# Design review: a minibinder for an Adineta steineri cullin domain

The starting design is a 71-residue helical minibinder set against a mostly helical surface of a cullin N-terminal domain-containing protein from Adineta steineri.

Target: MVLHKHGQTLYENTRELILEHLVEKVRRRLAGLSSTEFLVTLKQIWNDYERSMVMIPCILMYMDRVYVLEQKLEPVCDLGLRLFRENIILFWTAREYFNNALREMMTRERHGEILDRTTINDISLMLTKLKINEADFYDEDLQTWCVQ

Starting design: DKYDKYLEKIDSGNASTSELAEFLLDLLKELGNENAEEVVKRFRSQEKAMSFFKPILIEIGKELIEIIKSS

Co-folded model of the target and the binder:
Amino acid sequence: MVLHKHGQTLYENTRELILEHLVEKVRRRLAGLSSTEFLVTLKQIWNDYERSMVMIPCILMYMDRVYVLEQKLEPVCDLGLRLFRENIILFWTAREYFNNALREMMTRERHGEILDRTTINDISLMLTKLKINEADFYDEDLQTWCVQ
Amino acid sequence: DKYDKYLEKIDSGNASTSELAEFLLDLLKELGNENAEEVVKRFRSQEKAMSFFKPILIEIGKELIEIIKSS
């Protein structure tokens, strides 16, 4: 198959395309948002990204399975999850925005507002899929509140 | 030749999600992807997710077209 002669180039170019998109577009889209806008936007971006990372290996097909196994490389889906973790979630300003948004929601609940926790639950699932320990990610004052 | 038409439409910004799915199907079939129909069916079903995926798909498609032209 012609694709196996191009496996290195396809894999490396795919990695760079994903990384460039995360750094140049996703980070910028998340920057400057209010606490409420940040969580909703992050959830939307994550949902689209997760679907994309399942889809890309299907398009790359033989190259992803054969080249990745031969070179003992990280599969593209796992690579995509790791890049999102490292460049979006564990990027220091994003973590700060996330915890500030949660703290604001906690304050609203303490003042009697009834909150829709669907977004918080979706974010918690995202952290699990990204193999991020919630205890290390949430500020200590928020850990009990998020779990309830 | 037909891929030049696809690239022109993509570069002009006139390619709809449905048109991108058709380009993807043609491309995957020419490359011998036995699952091309199923892959494209999944692509079409995820219409709301296309904004993130569309730019990456476009660039991957350009790489695959270069491979076809070089073979």

The binder's fourth helix supplies most of the interface, running from the target's Asp48 and Ser52 past His21 and Leu17 to the N-terminal residues around His6. Its second and third helices cover the target's Met55, Cys58 and Ile59.

All structures and outcomes here are a model's predictions, plausible but unverified by experiment. Each design makes two changes to the best binder so far, the incumbent.

## Design 1

The binder's asparagine 33 goes to methionine and arginine 42 to lysine. They rest against the target's Met61 and Met55, respectively. Honestly, the prediction looks like a big step backward. The model cannot place this binder reliably, so no contacts explain the loss.

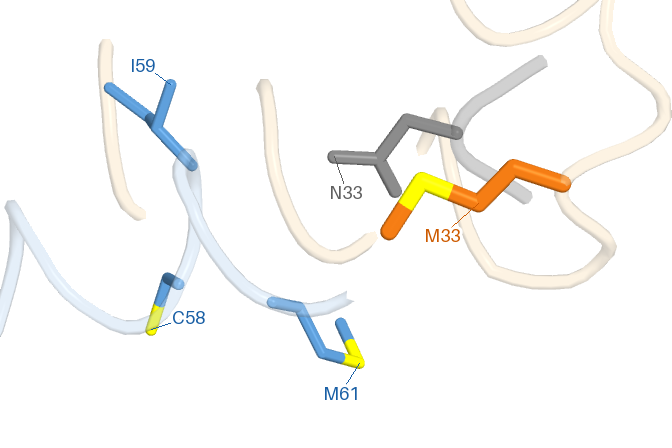
Asparagine 33 to methionine near the target's Cys58, Ile59 and Met61, with the old side chain gray, the new one orange and target residues blue. The close-ups each come from a single predicted structure, whose polar contacts are dashed; the description keeps to bonds found in a majority of the models.

## Design 2

Valine 39, against the target's Cys58, goes to leucine, and phenylalanine 43, grazing the target's Met55, to tyrosine. The pair is likely detrimental to predicted binding. Both keep their partners, while binder Ile56 loses the target's Ile18. The added bulk may disturb the fit without gaining anything.

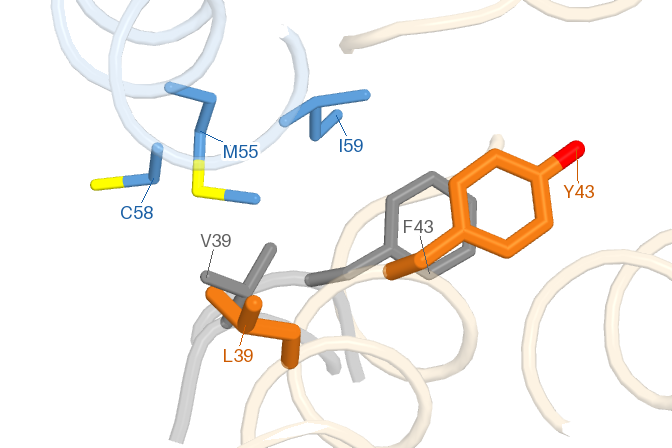
Valine 39 to leucine and phenylalanine 43 to tyrosine beside the target's Met55, Cys58 and Ile59.

## Design 3

Valine 39 goes to alanine, and glutamine 46, which brushes the target's Arg51, to tyrosine. The binder is expected to rank below the incumbent. Ala39 still meets the target's Cys58 and Tyr46 reaches its Met55, but binder Leu24 and Arg42 lose the target's Ile59 and Met55. Coverage of this greasy patch may suffer overall.

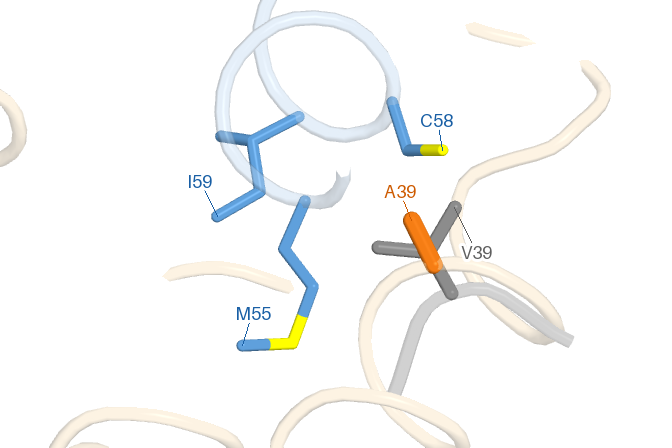
Valine 39 to alanine beside the target's Met55, Cys58 and Ile59.

## Design 4

Valine 39 goes to arginine, and isoleucine 67, nestled among the target's Val2, Leu3, His6 and Leu10, to valine. This looks like a major predicted setback. No dependable binding arrangement emerges. A long, charged side chain may be hard to accommodate beside the target's Cys58, though either change could be responsible.

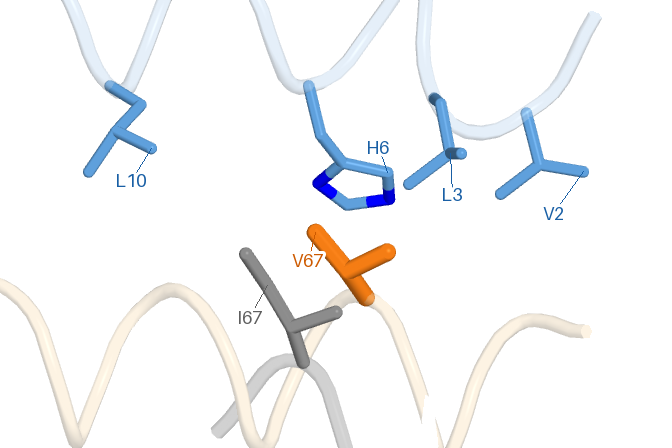
Isoleucine 67 to valine among the target's Val2, Leu3, His6 and Leu10.

## Design 5

Isoleucine 60, touching the target's Ile56 and Leu60, goes to threonine, and isoleucine 67, in the target's N-terminal patch, to tryptophan. The changes are likely very harmful to modelled binding. Placement is again uncertain. Threonine brings polarity to a hydrophobic contact and tryptophan brings considerable bulk; either might be the problem.

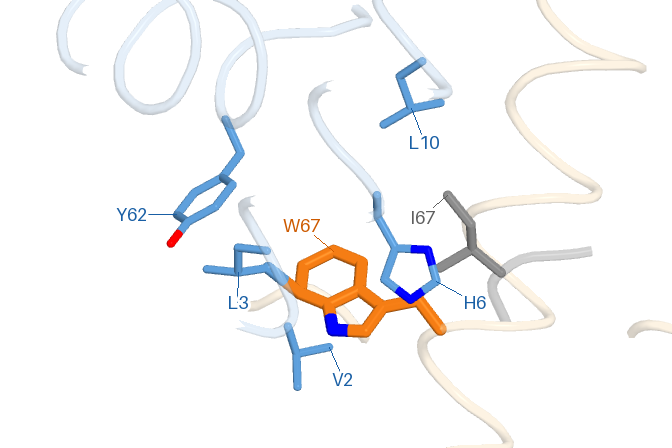
Isoleucine 67 to tryptophan near the target's Val2, Leu3, His6, Leu10 and Tyr62.

## Design 6

Alanine 49, against the target's Arg51, goes to glycine, and isoleucine 67, at the N-terminal patch, to glutamate. The predicted ranking falls below the incumbent's. Gly49 makes only glancing contacts. Glu67 hydrogen-bonds to the target's His6 but loses its Leu10, and binder Asn33 leaves the target's Met61. The new bond perhaps cannot repay the lost packing, and glycine tends to loosen helices.

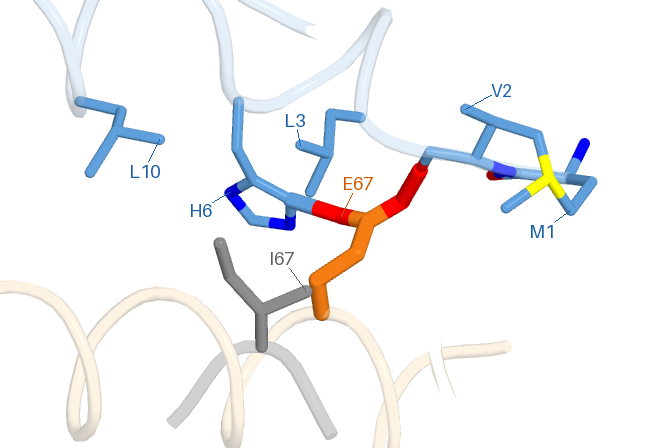
Isoleucine 67 to glutamate near the target's Val2, Leu3, His6 and Leu10.

## Design 7

Leucine 31, on the target's Leu3, goes to arginine, and phenylalanine 52 to leucine. Phe52 sits among the target's His21, Val26, Asp48, Tyr49 and Ser52. The prediction looks like a step backward. Arg31 trades its contact for a backbone hydrogen bond to the target's Tyr62, and Leu52 keeps only His21, suggesting that it underfills the pocket.

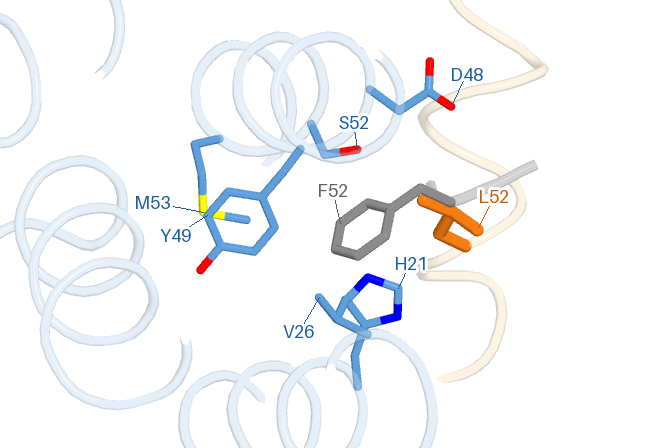
Phenylalanine 52 to leucine near the target's His21, Val26, Asp48, Tyr49 and Ser52.

## Design 8

Glycine 32 goes to isoleucine and asparagine 33 to arginine; the first skims the target's Met61 and the second lies against it. The pair is expected to damage binding badly. The model settles on no trustworthy complex. Glycine and asparagine tolerate unusual backbone angles, so this loop may depend on them, which would also fit design 1.

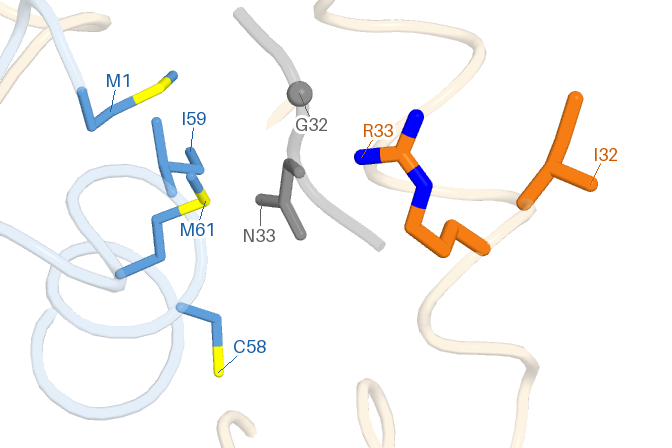
Glycine 32 to isoleucine and asparagine 33 to arginine, laid onto the earlier pose near the target's Cys58, Ile59 and Met61.

## Design 9

Leucine 24, on the target's Ile59, goes to tyrosine, and isoleucine 56, on the target's Ile18 and His21, to methionine. The binder likely ranks below the incumbent in predicted binding. Tyr24 holds its partner, Met56 meets the target's Leu17, Ile18 and Ile56 but leaves His21, and binder Phe52 gains the target's Arg29. These contacts offer no clear explanation.

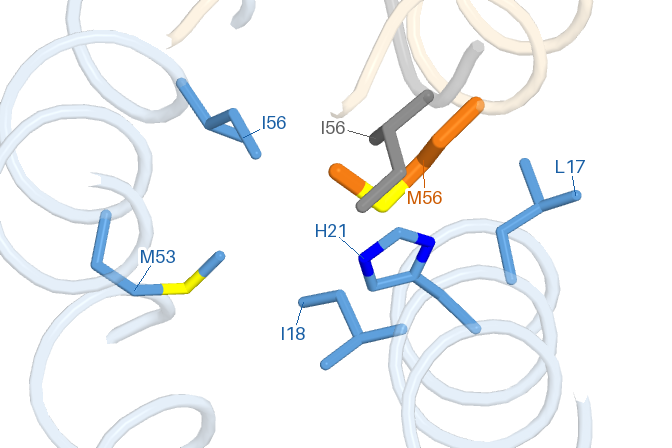
Isoleucine 56 to methionine near the target's Leu17, Ile18, His21 and Ile56.

## Design 10

Leucine 28, on the target's Ile59, goes to phenylalanine, and phenylalanine 52, in the pocket by the target's His21, to histidine. Honestly, the prediction looks like a wash, and the incumbent stays. Phe28 adds the target's Met61, while His52 keeps His21 and hydrogen-bonds to the target's Asp48. The binder shifts, and gains may offset lost contacts, including those with the target's Cys58 and Leu17.

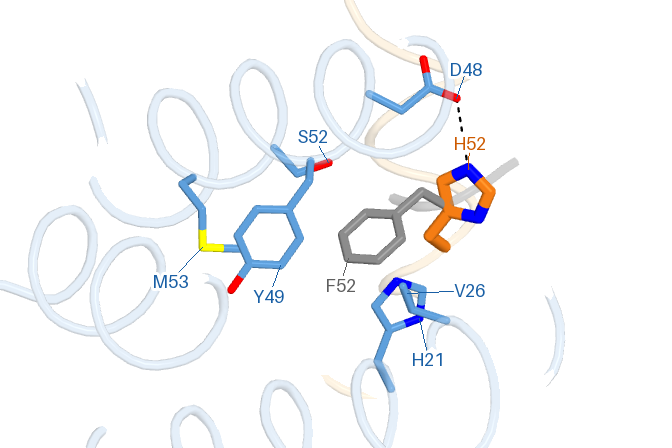
Phenylalanine 52 to histidine near the target's His21, Val26, Asp48 and Tyr49.

## Design 11

Glutamate 59, against the target's Leu17, goes to phenylalanine, and isoleucine 67, at the N-terminal patch, to valine. The pair is likely detrimental in the model. Phe59 finds no new partner, and Val67 retains only the target's His6, apparently too short to span the patch. Because this complex holds together, arginine 39 becomes the stronger suspect in design 4.

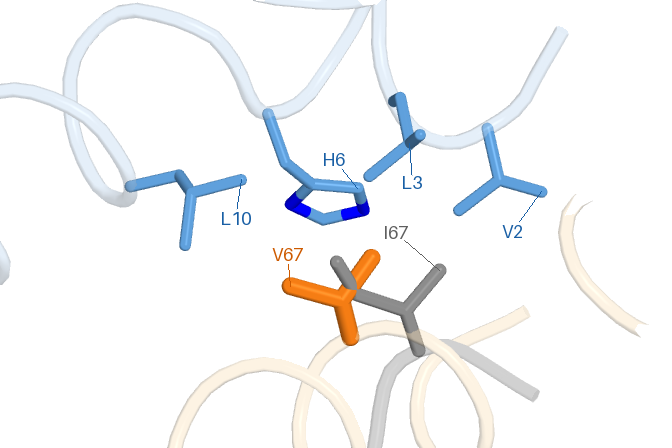
Isoleucine 67 to valine beside the target's Val2, Leu3, His6 and Leu10.

## Design 12

Leucine 24, on the target's Ile59, goes to arginine, and glutamate 59, on the target's Leu17, to proline. The binder is predicted to trail the incumbent. Arg24 has no lasting target contact, although binder Phe43 picks up Ile59. Pro59 keeps its partner but may strain the main binding helix, since proline lacks a backbone hydrogen-bond donor.

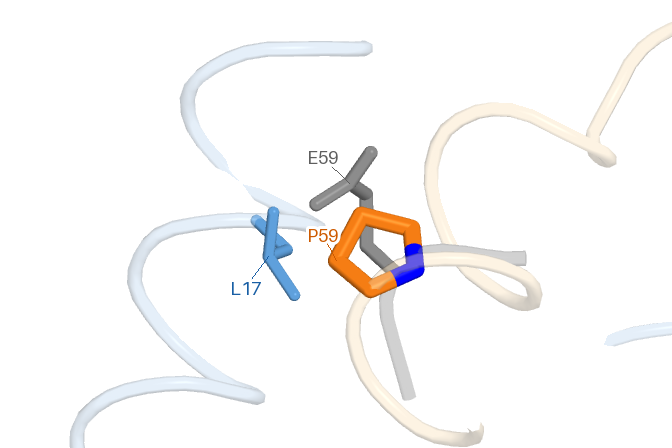
Glutamate 59 to proline beside the target's Leu17.

## Design 13

Phenylalanine 43 and phenylalanine 53 both go to methionine. The first grazes the target's Met55; the second covers its Ser52, Met55, Ile56 and Ile59. This looks like a predicted improvement and becomes the incumbent. Met43 engages the target's Met55 and Ile59, while binder Met53 keeps its partners except Ile59. Binder Gln46 gains Met55, though Leu24 and Arg42 lose their contacts. Flexible methionines may follow this hydrophobic surface better than rigid rings, but neither is tested alone.

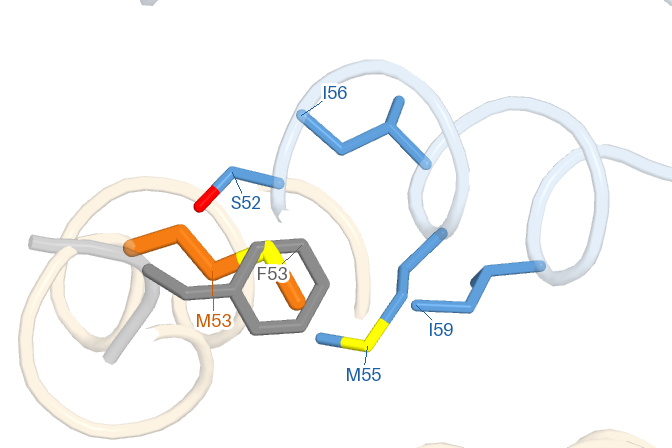
Phenylalanine 53 to methionine against the target's Ser52, Met55, Ile56 and Ile59.

## Design 14

Lysine 48, against the target's Asp48, goes to arginine, and proline 55, just brushing the target's Lys25, to aspartate. The pair is likely beneficial to predicted binding and is carried forward. Each forms a salt bridge with that same partner. Binder Phe52 gains the target's Ile45, while Ser70 loses a hydrogen bond to its His6. Matched charges plausibly help, as might removing a proline from the helix.

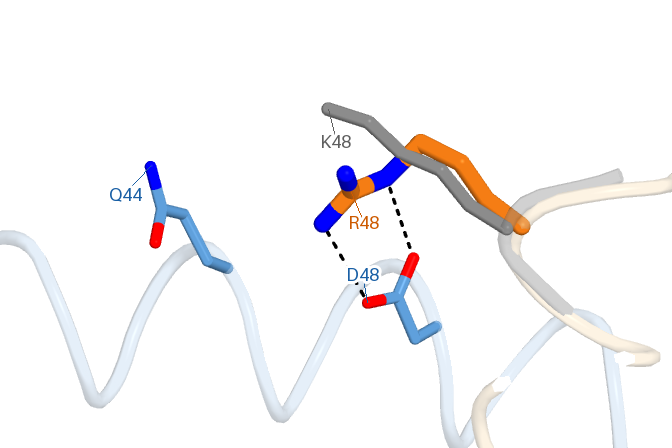
Lysine 48 to arginine near the target's Gln44 and Asp48.

## Design 15

Phenylalanine 52, filling the pocket by the target's His21, goes to methionine. Isoleucine 60, now only skimming the target's Leu60 and nearby residues, goes to arginine. The binder likely ranks far below the incumbent in the model. Met52 moves toward the target's Ile18 and Met53, and Arg60 hydrogen-bonds to the backbone of its Ile59 and Leu60. The binder shifts and the salt bridge to the target's Lys25 breaks, so the new contacts may come at the expense of overall fit.

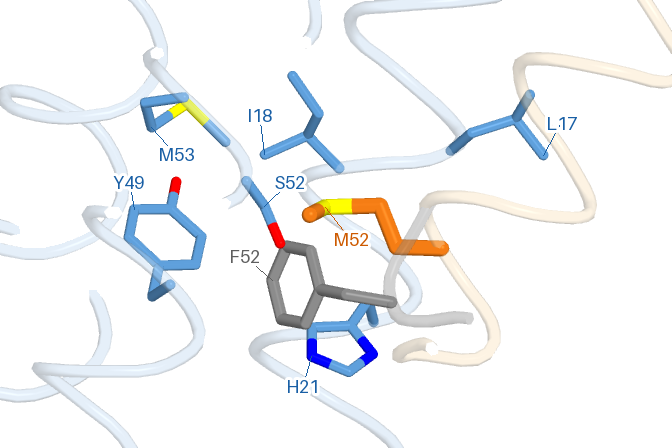
Phenylalanine 52 to methionine near the target's Ile18, His21, Tyr49 and Met53, with the old binder laid onto the new pose.

## Design 16

Arginine 48, paired with the target's Asp48, goes to serine, and serine 70, lightly touching the target's His6, to alanine. The prediction looks like a large step backward. Ser48 hydrogen-bonds to the target's Arg51 instead, Ala70 falls out of steady contact, and binder Phe52 loses the target's Ile45. Losing the salt bridge seems the likelier cause.

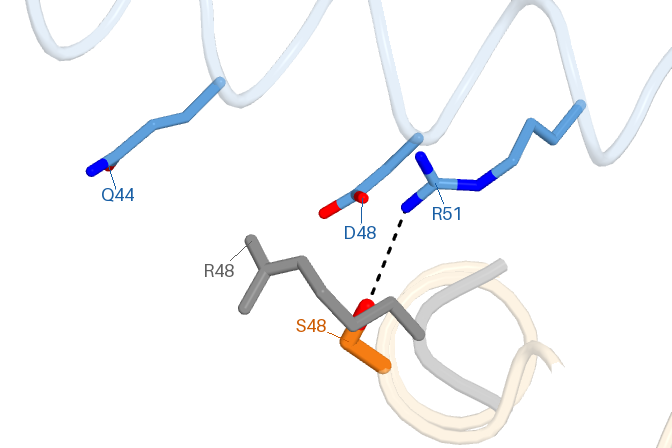
Arginine 48 to serine near the target's Gln44, Asp48 and Arg51.

## Design 17

Glutamate 63, which touches the target's Leu10 and hydrogen-bonds to its Asn13, goes to serine. Isoleucine 67, now on the target's Val2 and His6, goes to arginine. The pair is expected to be strongly detrimental to binding. Ser63 scarcely reaches Leu10 and Arg67 holds nothing consistently. The binder shifts, and its Arg48, Phe52 and Ile56 all lose contacts, suggesting that this end steadies the whole helix.

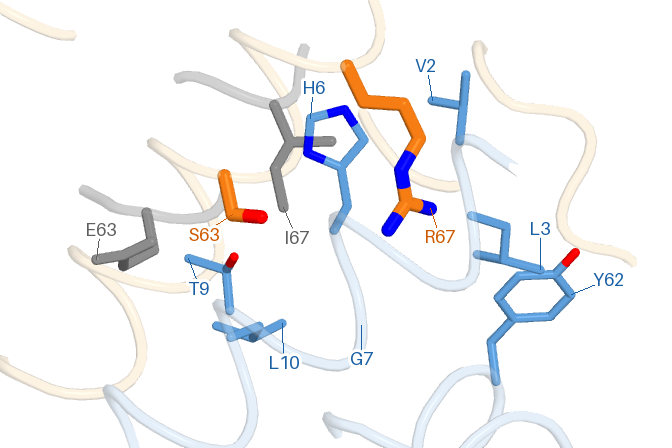
Glutamate 63 to serine and isoleucine 67 to arginine near the target's Val2, His6, Thr9 and Leu10.

## Design 18

Leucine 24, now only grazing the target's Ile59, goes to phenylalanine. Isoleucine 56, on the target's Leu17, Ile18 and His21, goes to valine. The binder is predicted to rank above the incumbent and replaces it. Phe24 restores packing against Ile59, and Val56 keeps Leu17 and His21. Binder Leu57 gains the target's Met55 and Ser70 regains its hydrogen bond, though Gln46 and Ile67 each lose a contact. The ring may fill a gap while valine lets the helix settle; their shares are unknown.

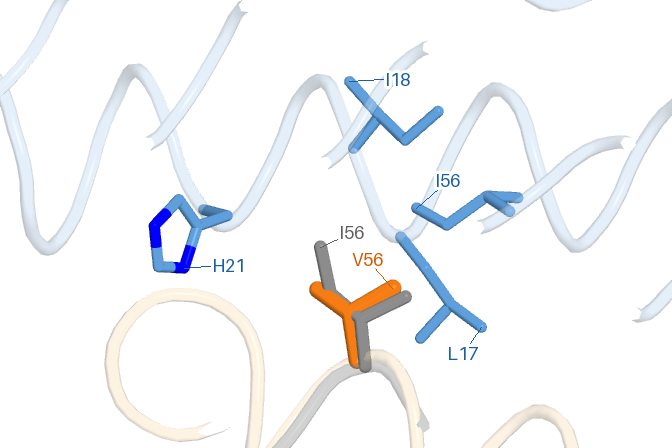
Isoleucine 56 to valine near the target's Leu17, Ile18, His21 and Ile56.

## What the target wants

The best binder is design 18, which includes the changes from designs 13 and 14. It is predicted to bind far better than the start, with a confidently modelled interface.

Final design: DKYDKYLEKIDSGNASTSELAEFFLDLLKELGNENAEEVVKRMRSQERAMSFMKDVLIEIGKELIEIIKSS

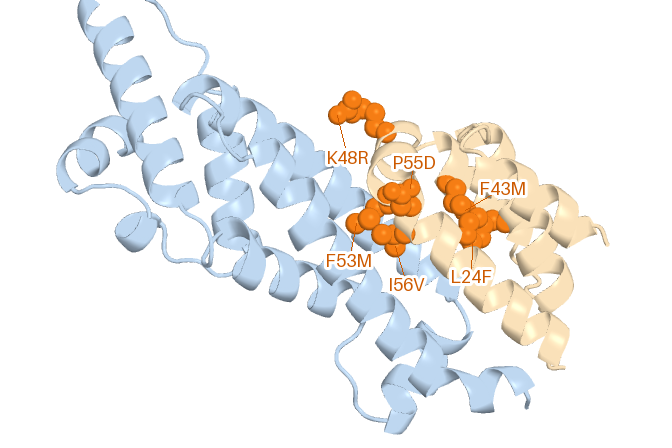
The whole final complex, with the target pale blue, the binder pale orange and side chains that differ from the start as orange spheres.

The predictions favor hydrophobic cover for the target's Met55, Cys58 and Ile59, supplied by binder Phe24, Val39, Met43, Met50 and Leu57. They favor a ring at binder position 52, in the pocket lined by the target's His21, Val26, Ile45 and Tyr49: phenylalanine is retained, and histidine appears in a design that ties. Beside it, flexible Met53 and compact Val56 suit the surface around the target's His21.

The favored polar contacts pair binder Arg48 with the target's Asp48, Asp55 with its Lys25, Glu63 with its Asn13 and Ser70 with its His6. Isoleucine remains the preferred residue at binder position 67, against the target's Leu3 and His6, as every design replacing it ranks lower.

The predictions argue against arginine at the binder's hydrophobic positions 24, 31, 39, 60 and 67, against replacing loop residues Gly32 and Asn33, and against putting proline or glycine into the main helix. Because every change comes paired with another, these preferences are inferences rather than isolated effects.